Side-chain swaps in a nanobody against the IL-17 receptor D SEFIR domain

The starting design is a 117-residue nanobody modelled against a mostly helical face of the SEFIR domain of human interleukin-17 receptor D. All structures and binding effects here are computed, not measured, and may be mistaken.

Target sequence: RPKVFLCYSSKDGQNHMNVVQCFAYFLQDFCGCEVALDLWEDFSLCREGQREWVIQKIHESQFIIVVCSKGMKYFVDKKNYKHKGGGRGSGKGELFLVAVSAIAEKLRQAKQSSSAALSKFIAVYFDYSCEGDVPGILDLSTKYRLMDNLPQLCS

Starting nanobody: QLQLVESGGGLVQAGGSMRLSCAASGSITNDIMGWHRQAPGKQRELVAAILSNLAMYDDSVKGRFTISRDNTKNTVYLQMNSLKVEDTAVYYCARVAYPGGRIERYWGQGTQVTVSS

This is the structural model for those sequences.
Amino acid sequence: RPKVFLCYSSKDGQNHMNVVQCFAYFLQDFCGCEVALDLWEDFSLCREGQREWVIQKIHESQFIIVVCSKGMKYFVDKKNYKHKGGGRGSGKGELFLVAVSAIAEKLRQAKQSSSAALSKFIAVYFDYSCEGDVPGILDLSTKYRLMDNLPQLCS
Amino acid sequence: QLQLVESGGGLVQAGGSMRLSCAASGSITNDIMGWHRQAPGKQRELVAAILSNLAMYDDSVKGRFTISRDNTKNTVYLQMNSLKVEDTAVYYCARVAYPGGRIERYWGQGTQVTVSS
């Protein structure tokens, strides 16, 4: 069973989170994937912390799917601006921002190795978003970040 | 409650084509839509499913069947080509939704597809 980490923005409202959960269910029940989704975790029982969970899941997953959305792009770009401008931040990190940072580093490393390593990274977006909602820091300009890679995962 | 109505079934010769339609009474834009089939004496089995532009197919129909959707008409289609006698079954439209953290499944009443040799 392919292990998949699903990265999404918590800042796009409840309908988006419902759609993301539906997508996660589709991957598990129709595509035979083992999906890591923080919405399905009970972090009150986890002593290791949410950041460590995210880093572990990104490391162990065979595929990383980034669900791109207006909120993700906005808050990723805003964090990048704050980092360059002062680095203080709000003191509270959204878990998806931690995930995007870790994914961006993994993606940068994969670009230095091979095109096969890039196939691990898949960008998707739903009908209420567009390709312009893909955050620039992820640099998913190759064909492996297109929606077409997902049918191969489901097969 | 959202209703699903299948149409387009009937009799077709092996090697032929047929298109099934499933009209929904409400929006299906963000739902998993699918087709299942049940042959006489067998269990209902998944044929194809679609979420947004992502489709999956059972291996037995891959390359022959195409699932698609038209969200402006709240309709899902199954284009069936190169039909075989083994494709004979009642075909059911299905909707799977995940409102508020719970799986909900809805079925149409089915449409008969008979493939004659």

Numbering is sequential along each chain and follows no antibody scheme. The binder's Ile32 in CDR1, framework Leu46, and Ala49, Leu51, Leu54 and Met56 in CDR2 cover a hydrophobic patch around target Phe23, Phe26 and Phe30. CDR3 lies against target Gln21, Cys22 and Tyr25. Each trial makes one swap in the template, meaning the best design so far.

Under Asn53→Ser, the predicted affinity of this binder moves upward. This CDR2 position rests against target Met147 both before and after, while binder Ala49 and Leu54 lose touch with target Phe26 and Phe23, respectively. The contacts do not explain the gain. Ser53 enters the template.

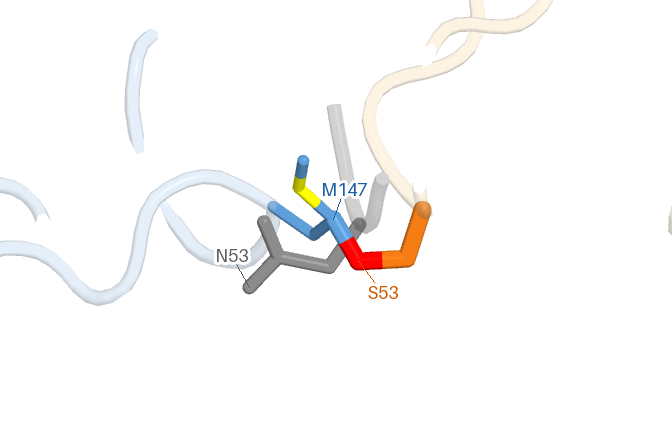
Asn53→Ser beside target Met147, with the old side chain in gray, the new one in orange and target residues in blue. The close-ups each come from a single predicted structure, whose polar contacts are dashed; the text follows the consensus of the predictions, so the two can differ.

In this binder, Ser52→Leu does not appreciably alter predicted binding. In CDR2, the serine lies against target Met147, whereas leucine meets target Phe126, and binder Ser53 also leaves Met147. One contact may simply compensate for another. The template keeps Ser52.

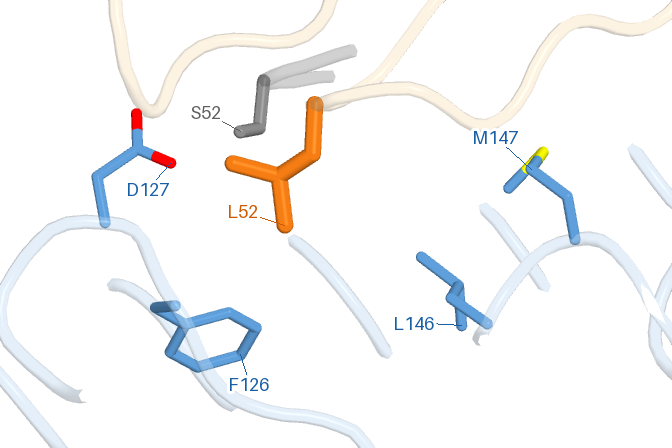
Ser52→Leu with target Phe126, Asp127, Leu146 and Met147.

Relative to the template, Ile32→Phe is predicted to strongly disfavor complex formation. Isoleucine nestles among target Cys22, Tyr25, Phe26 and Phe30. Phenylalanine retains only Phe26, and the nanobody shifts on the target. The rigid ring probably cannot fit where the compact branched chain does, so Ile32 stays.

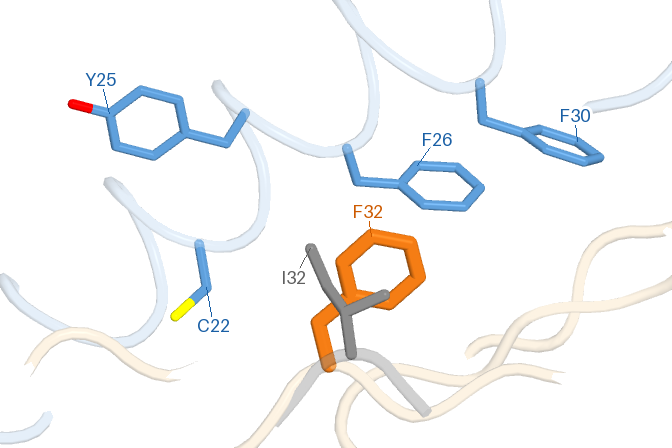
Ile32→Phe with target Cys22, Tyr25, Phe26 and Phe30.

In the Gly100→Thr variant, modelled recognition of the target is about the same. This CDR3 glycine only grazes target Asn18, and threonine finds no lasting partner. The position seems to ask little of a side chain, and the swap is not carried forward.

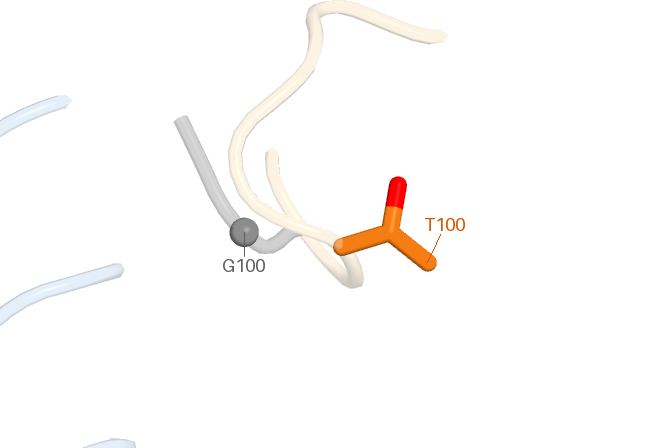
Gly100→Thr, with no target residue near enough to draw.

With Met56→Leu, this binder is expected to grip the target worse. Methionine leans on target Phe30, and leucine adds target Phe26 and Cys154. Elsewhere, however, binder Val96 loses target Tyr25 and binder Tyr98 loses target Cys22. The branched leucine may gain local packing at the expense of the wider fit. The template is unchanged.

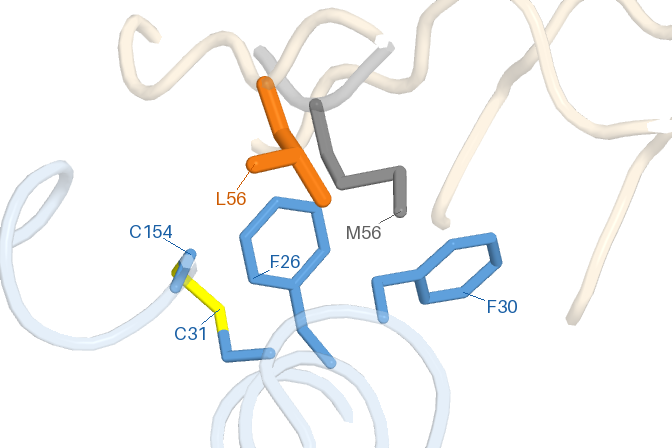
Met56→Leu with target Phe26, Phe30, Cys31 and Cys154.

Modelling Leu54→Tyr suggests essentially unchanged binding to the target. Leucine touches target Phe26 and Leu150. Tyrosine keeps Leu150, trades Phe26 for Val124 and Phe126, and hydrogen-bonds to the target backbone at Tyr125. There appears to be room for a ring at this CDR2 site but no net benefit, and Leu54 remains.

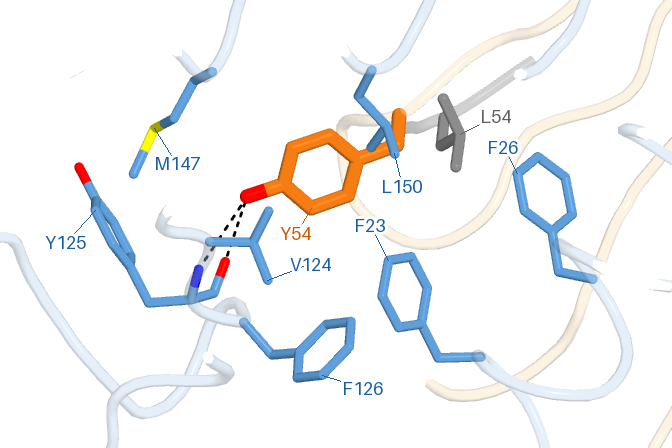
Leu54→Tyr among target residues including Phe26, Val124, Tyr125, Phe126 and Leu150.

Under Asn30→Glu, computed affinity moves sharply downward. The CDR1 asparagine sits against target Val19, while glutamate only brushes target Asn15 and Cys22. The nanobody changes position, and its Ile32 loses target Tyr25 and Phe30. A negative charge may be poorly suited to a site near the target's nonpolar Val19 and acidic Asp127. Asn30 stays.

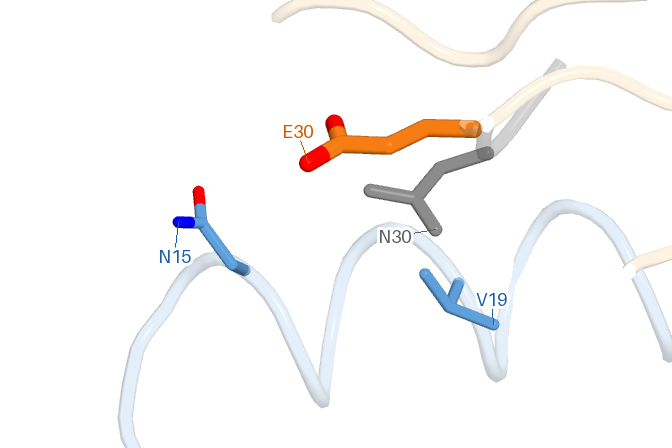
Asn30→Glu with target Asn15 and Val19.

In this binder, Val96→Ala probably reduces predicted binding. The CDR3 valine presses against target Tyr25, which the shorter alanine hardly reaches. Less hydrophobic cover for that ring would account for a loss, and the template retains valine.

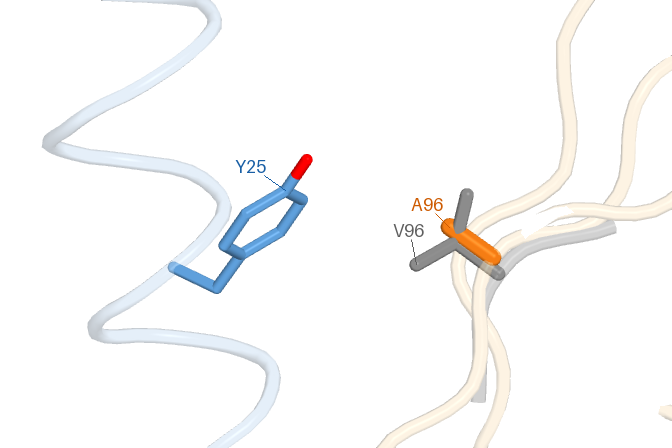
Val96→Ala beside target Tyr25.

Relative to the template, Asn30→Phe seems to leave modelled complex formation unaffected. The new ring keeps the contact with target Val19 and extends to target Asn15 and Tyr128. An uncharged group of this size is apparently tolerated, although its added contacts bring no clear advantage. The swap is set aside.

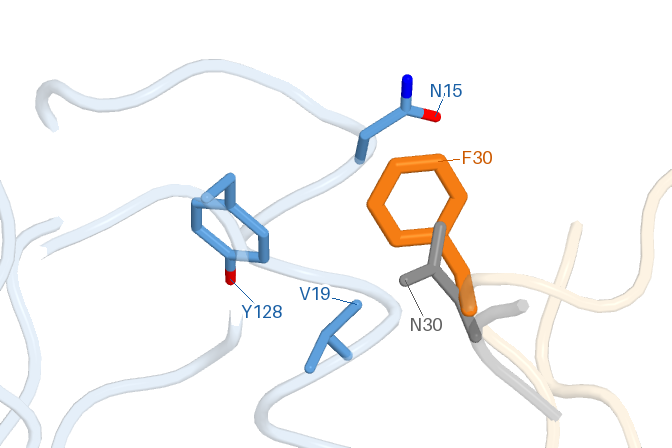
Asn30→Phe with target Asn15, Val19 and Tyr128.

In the Ile32→Trp variant, predicted recognition of the target is poorer. Like phenylalanine, tryptophan holds on to target Phe26, gives up Cys22, Tyr25 and Phe30, and displaces the nanobody. The larger ring does less harm, so shape presumably matters as well as volume. The template keeps Ile32.

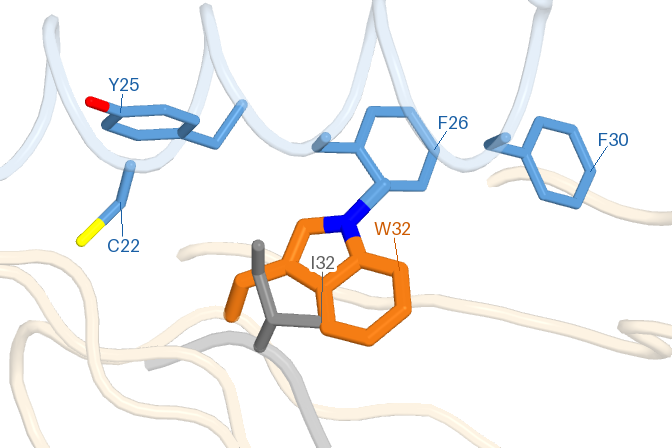
Ile32→Trp with target Cys22, Tyr25, Phe26 and Phe30.

With Met56→Arg, this binder is predicted to grip the target better. Arginine preserves methionine's packing against target Phe30 and adds a hydrogen bond to that residue's backbone. Its long, flexible stem likely stands in for methionine, while its tip supplies a donor that both methionine and leucine lack. Arg56 joins Ser53 in the template.

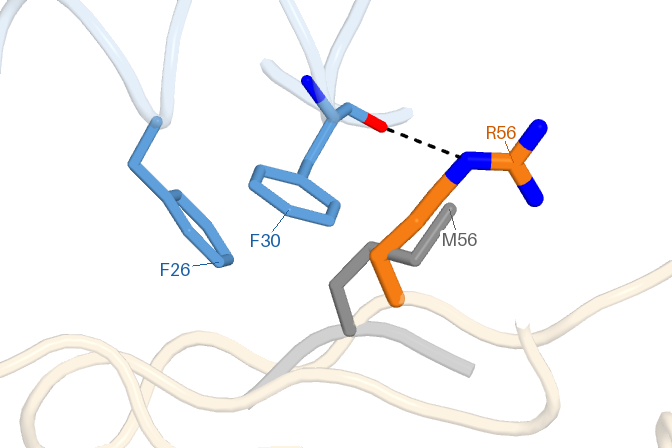
Met56→Arg with target Phe26 and Phe30.

Modelling Asn30→Trp suggests poorer binding to the target. In the current template, the asparagine touches target Val19 and hydrogen-bonds to target Asp127. Tryptophan spreads over Val19, Phe126, Asp127 and Tyr128 but forfeits that bond. Since phenylalanine is tolerated in the earlier template, the cost may come from the greater bulk, the lost bond, or both. Asn30 is retained.

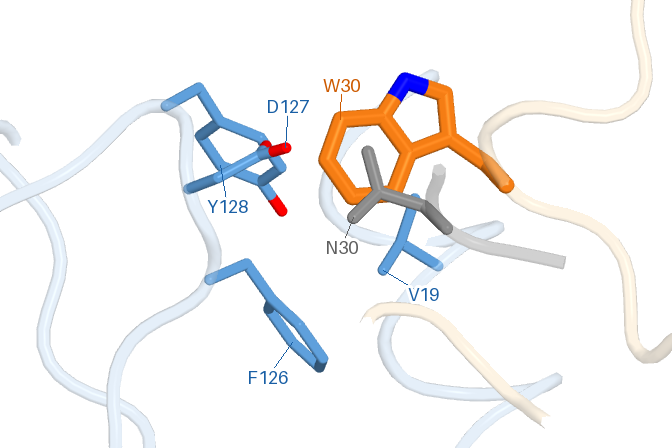
Asn30→Trp with target Val19, Phe126, Asp127 and Tyr128.

Under Ala49→Asn, the expected affinity of this binder falls steeply. Alanine fits against target Phe30, and asparagine contacts both Phe26 and Phe30. Farther off, binder Tyr98 loses its hydrogen bond to target Trp40. Burying a larger, polar amide against aromatic rings probably strips away its water without offering a replacement partner. Ala49 stays.

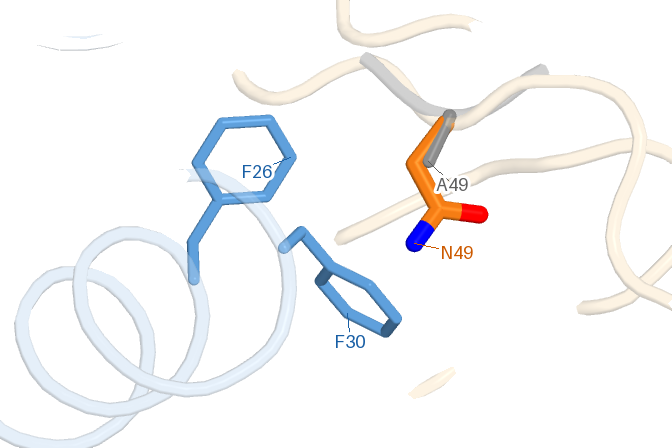
Ala49→Asn with target Phe26 and Phe30.

In this binder, Tyr98→Ser slightly boosts predicted binding. The CDR3 tyrosine lies across target Gln21, Cys22 and Tyr25 and hydrogen-bonds to Trp40. Serine instead touches target Asn18, bonds to it through the binder backbone, and also hydrogen-bonds to target Gln21. The backbone of binder Gly101 gains a bond to Gln21 too. The small side chain may let the loop settle against these polar residues, and Ser98 is kept.

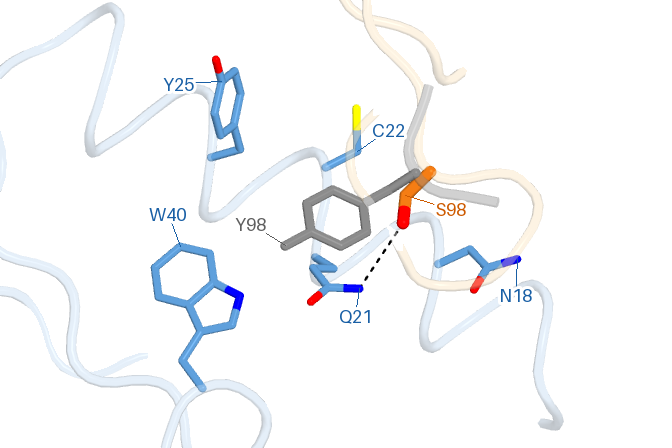
Tyr98→Ser with target Asn18, Gln21, Cys22, Tyr25 and Trp40.

The best design of the series is Asn53→Ser/Met56→Arg/Tyr98→Ser, which is predicted to bind far better than the start.

Final nanobody: QLQLVESGGGLVQAGGSMRLSCAASGSITNDIMGWHRQAPGKQRELVAAILSSLARYDDSVKGRFTISRDNTKNTVYLQMNSLKVEDTAVYYCARVASPGGRIERYWGQGTQVTVSS

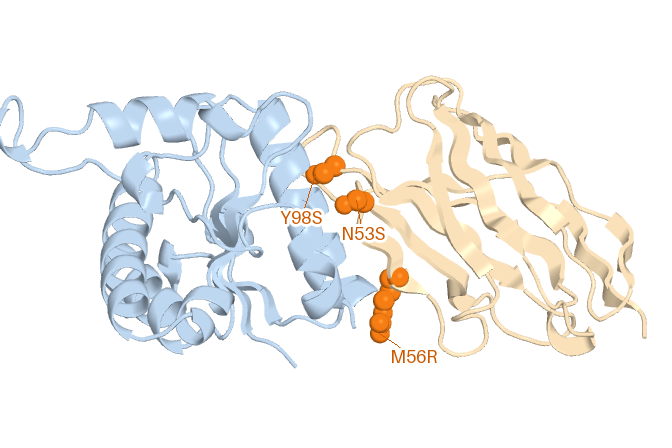
The whole final complex, with the target in pale blue, the binder in pale orange and the side chains from Asn53→Ser/Met56→Arg/Tyr98→Ser as orange spheres.

For this target, the predictions favor compact nonpolar side chains over its aromatic patch. Binder Ile32, Leu46, Ala49, Leu51 and Leu54 cover the area around target Phe26 and Phe30, while binder Val96 and Ile103 meet target Tyr25, which also hydrogen-bonds to binder Arg105. Around this core they favor polar binder residues: arginine at 56 to pack and reach the target backbone, serine at 53 for reasons that remain unclear, and, modestly, serine at 98 facing target Asn18 and Gln21. Asparagine suits binder position 30, near target Val19 and Asp127.

Leucine at binder position 52, tyrosine at 54, threonine at 100 and phenylalanine at 30 make little predicted difference. The choices to avoid are bulky rings at 32, a polar amide at 49, glutamate or tryptophan at 30, leucine at 56 and probably alanine at 96. Touching more of the target is not enough in these models, where a side chain's shape and polarity must also suit its site.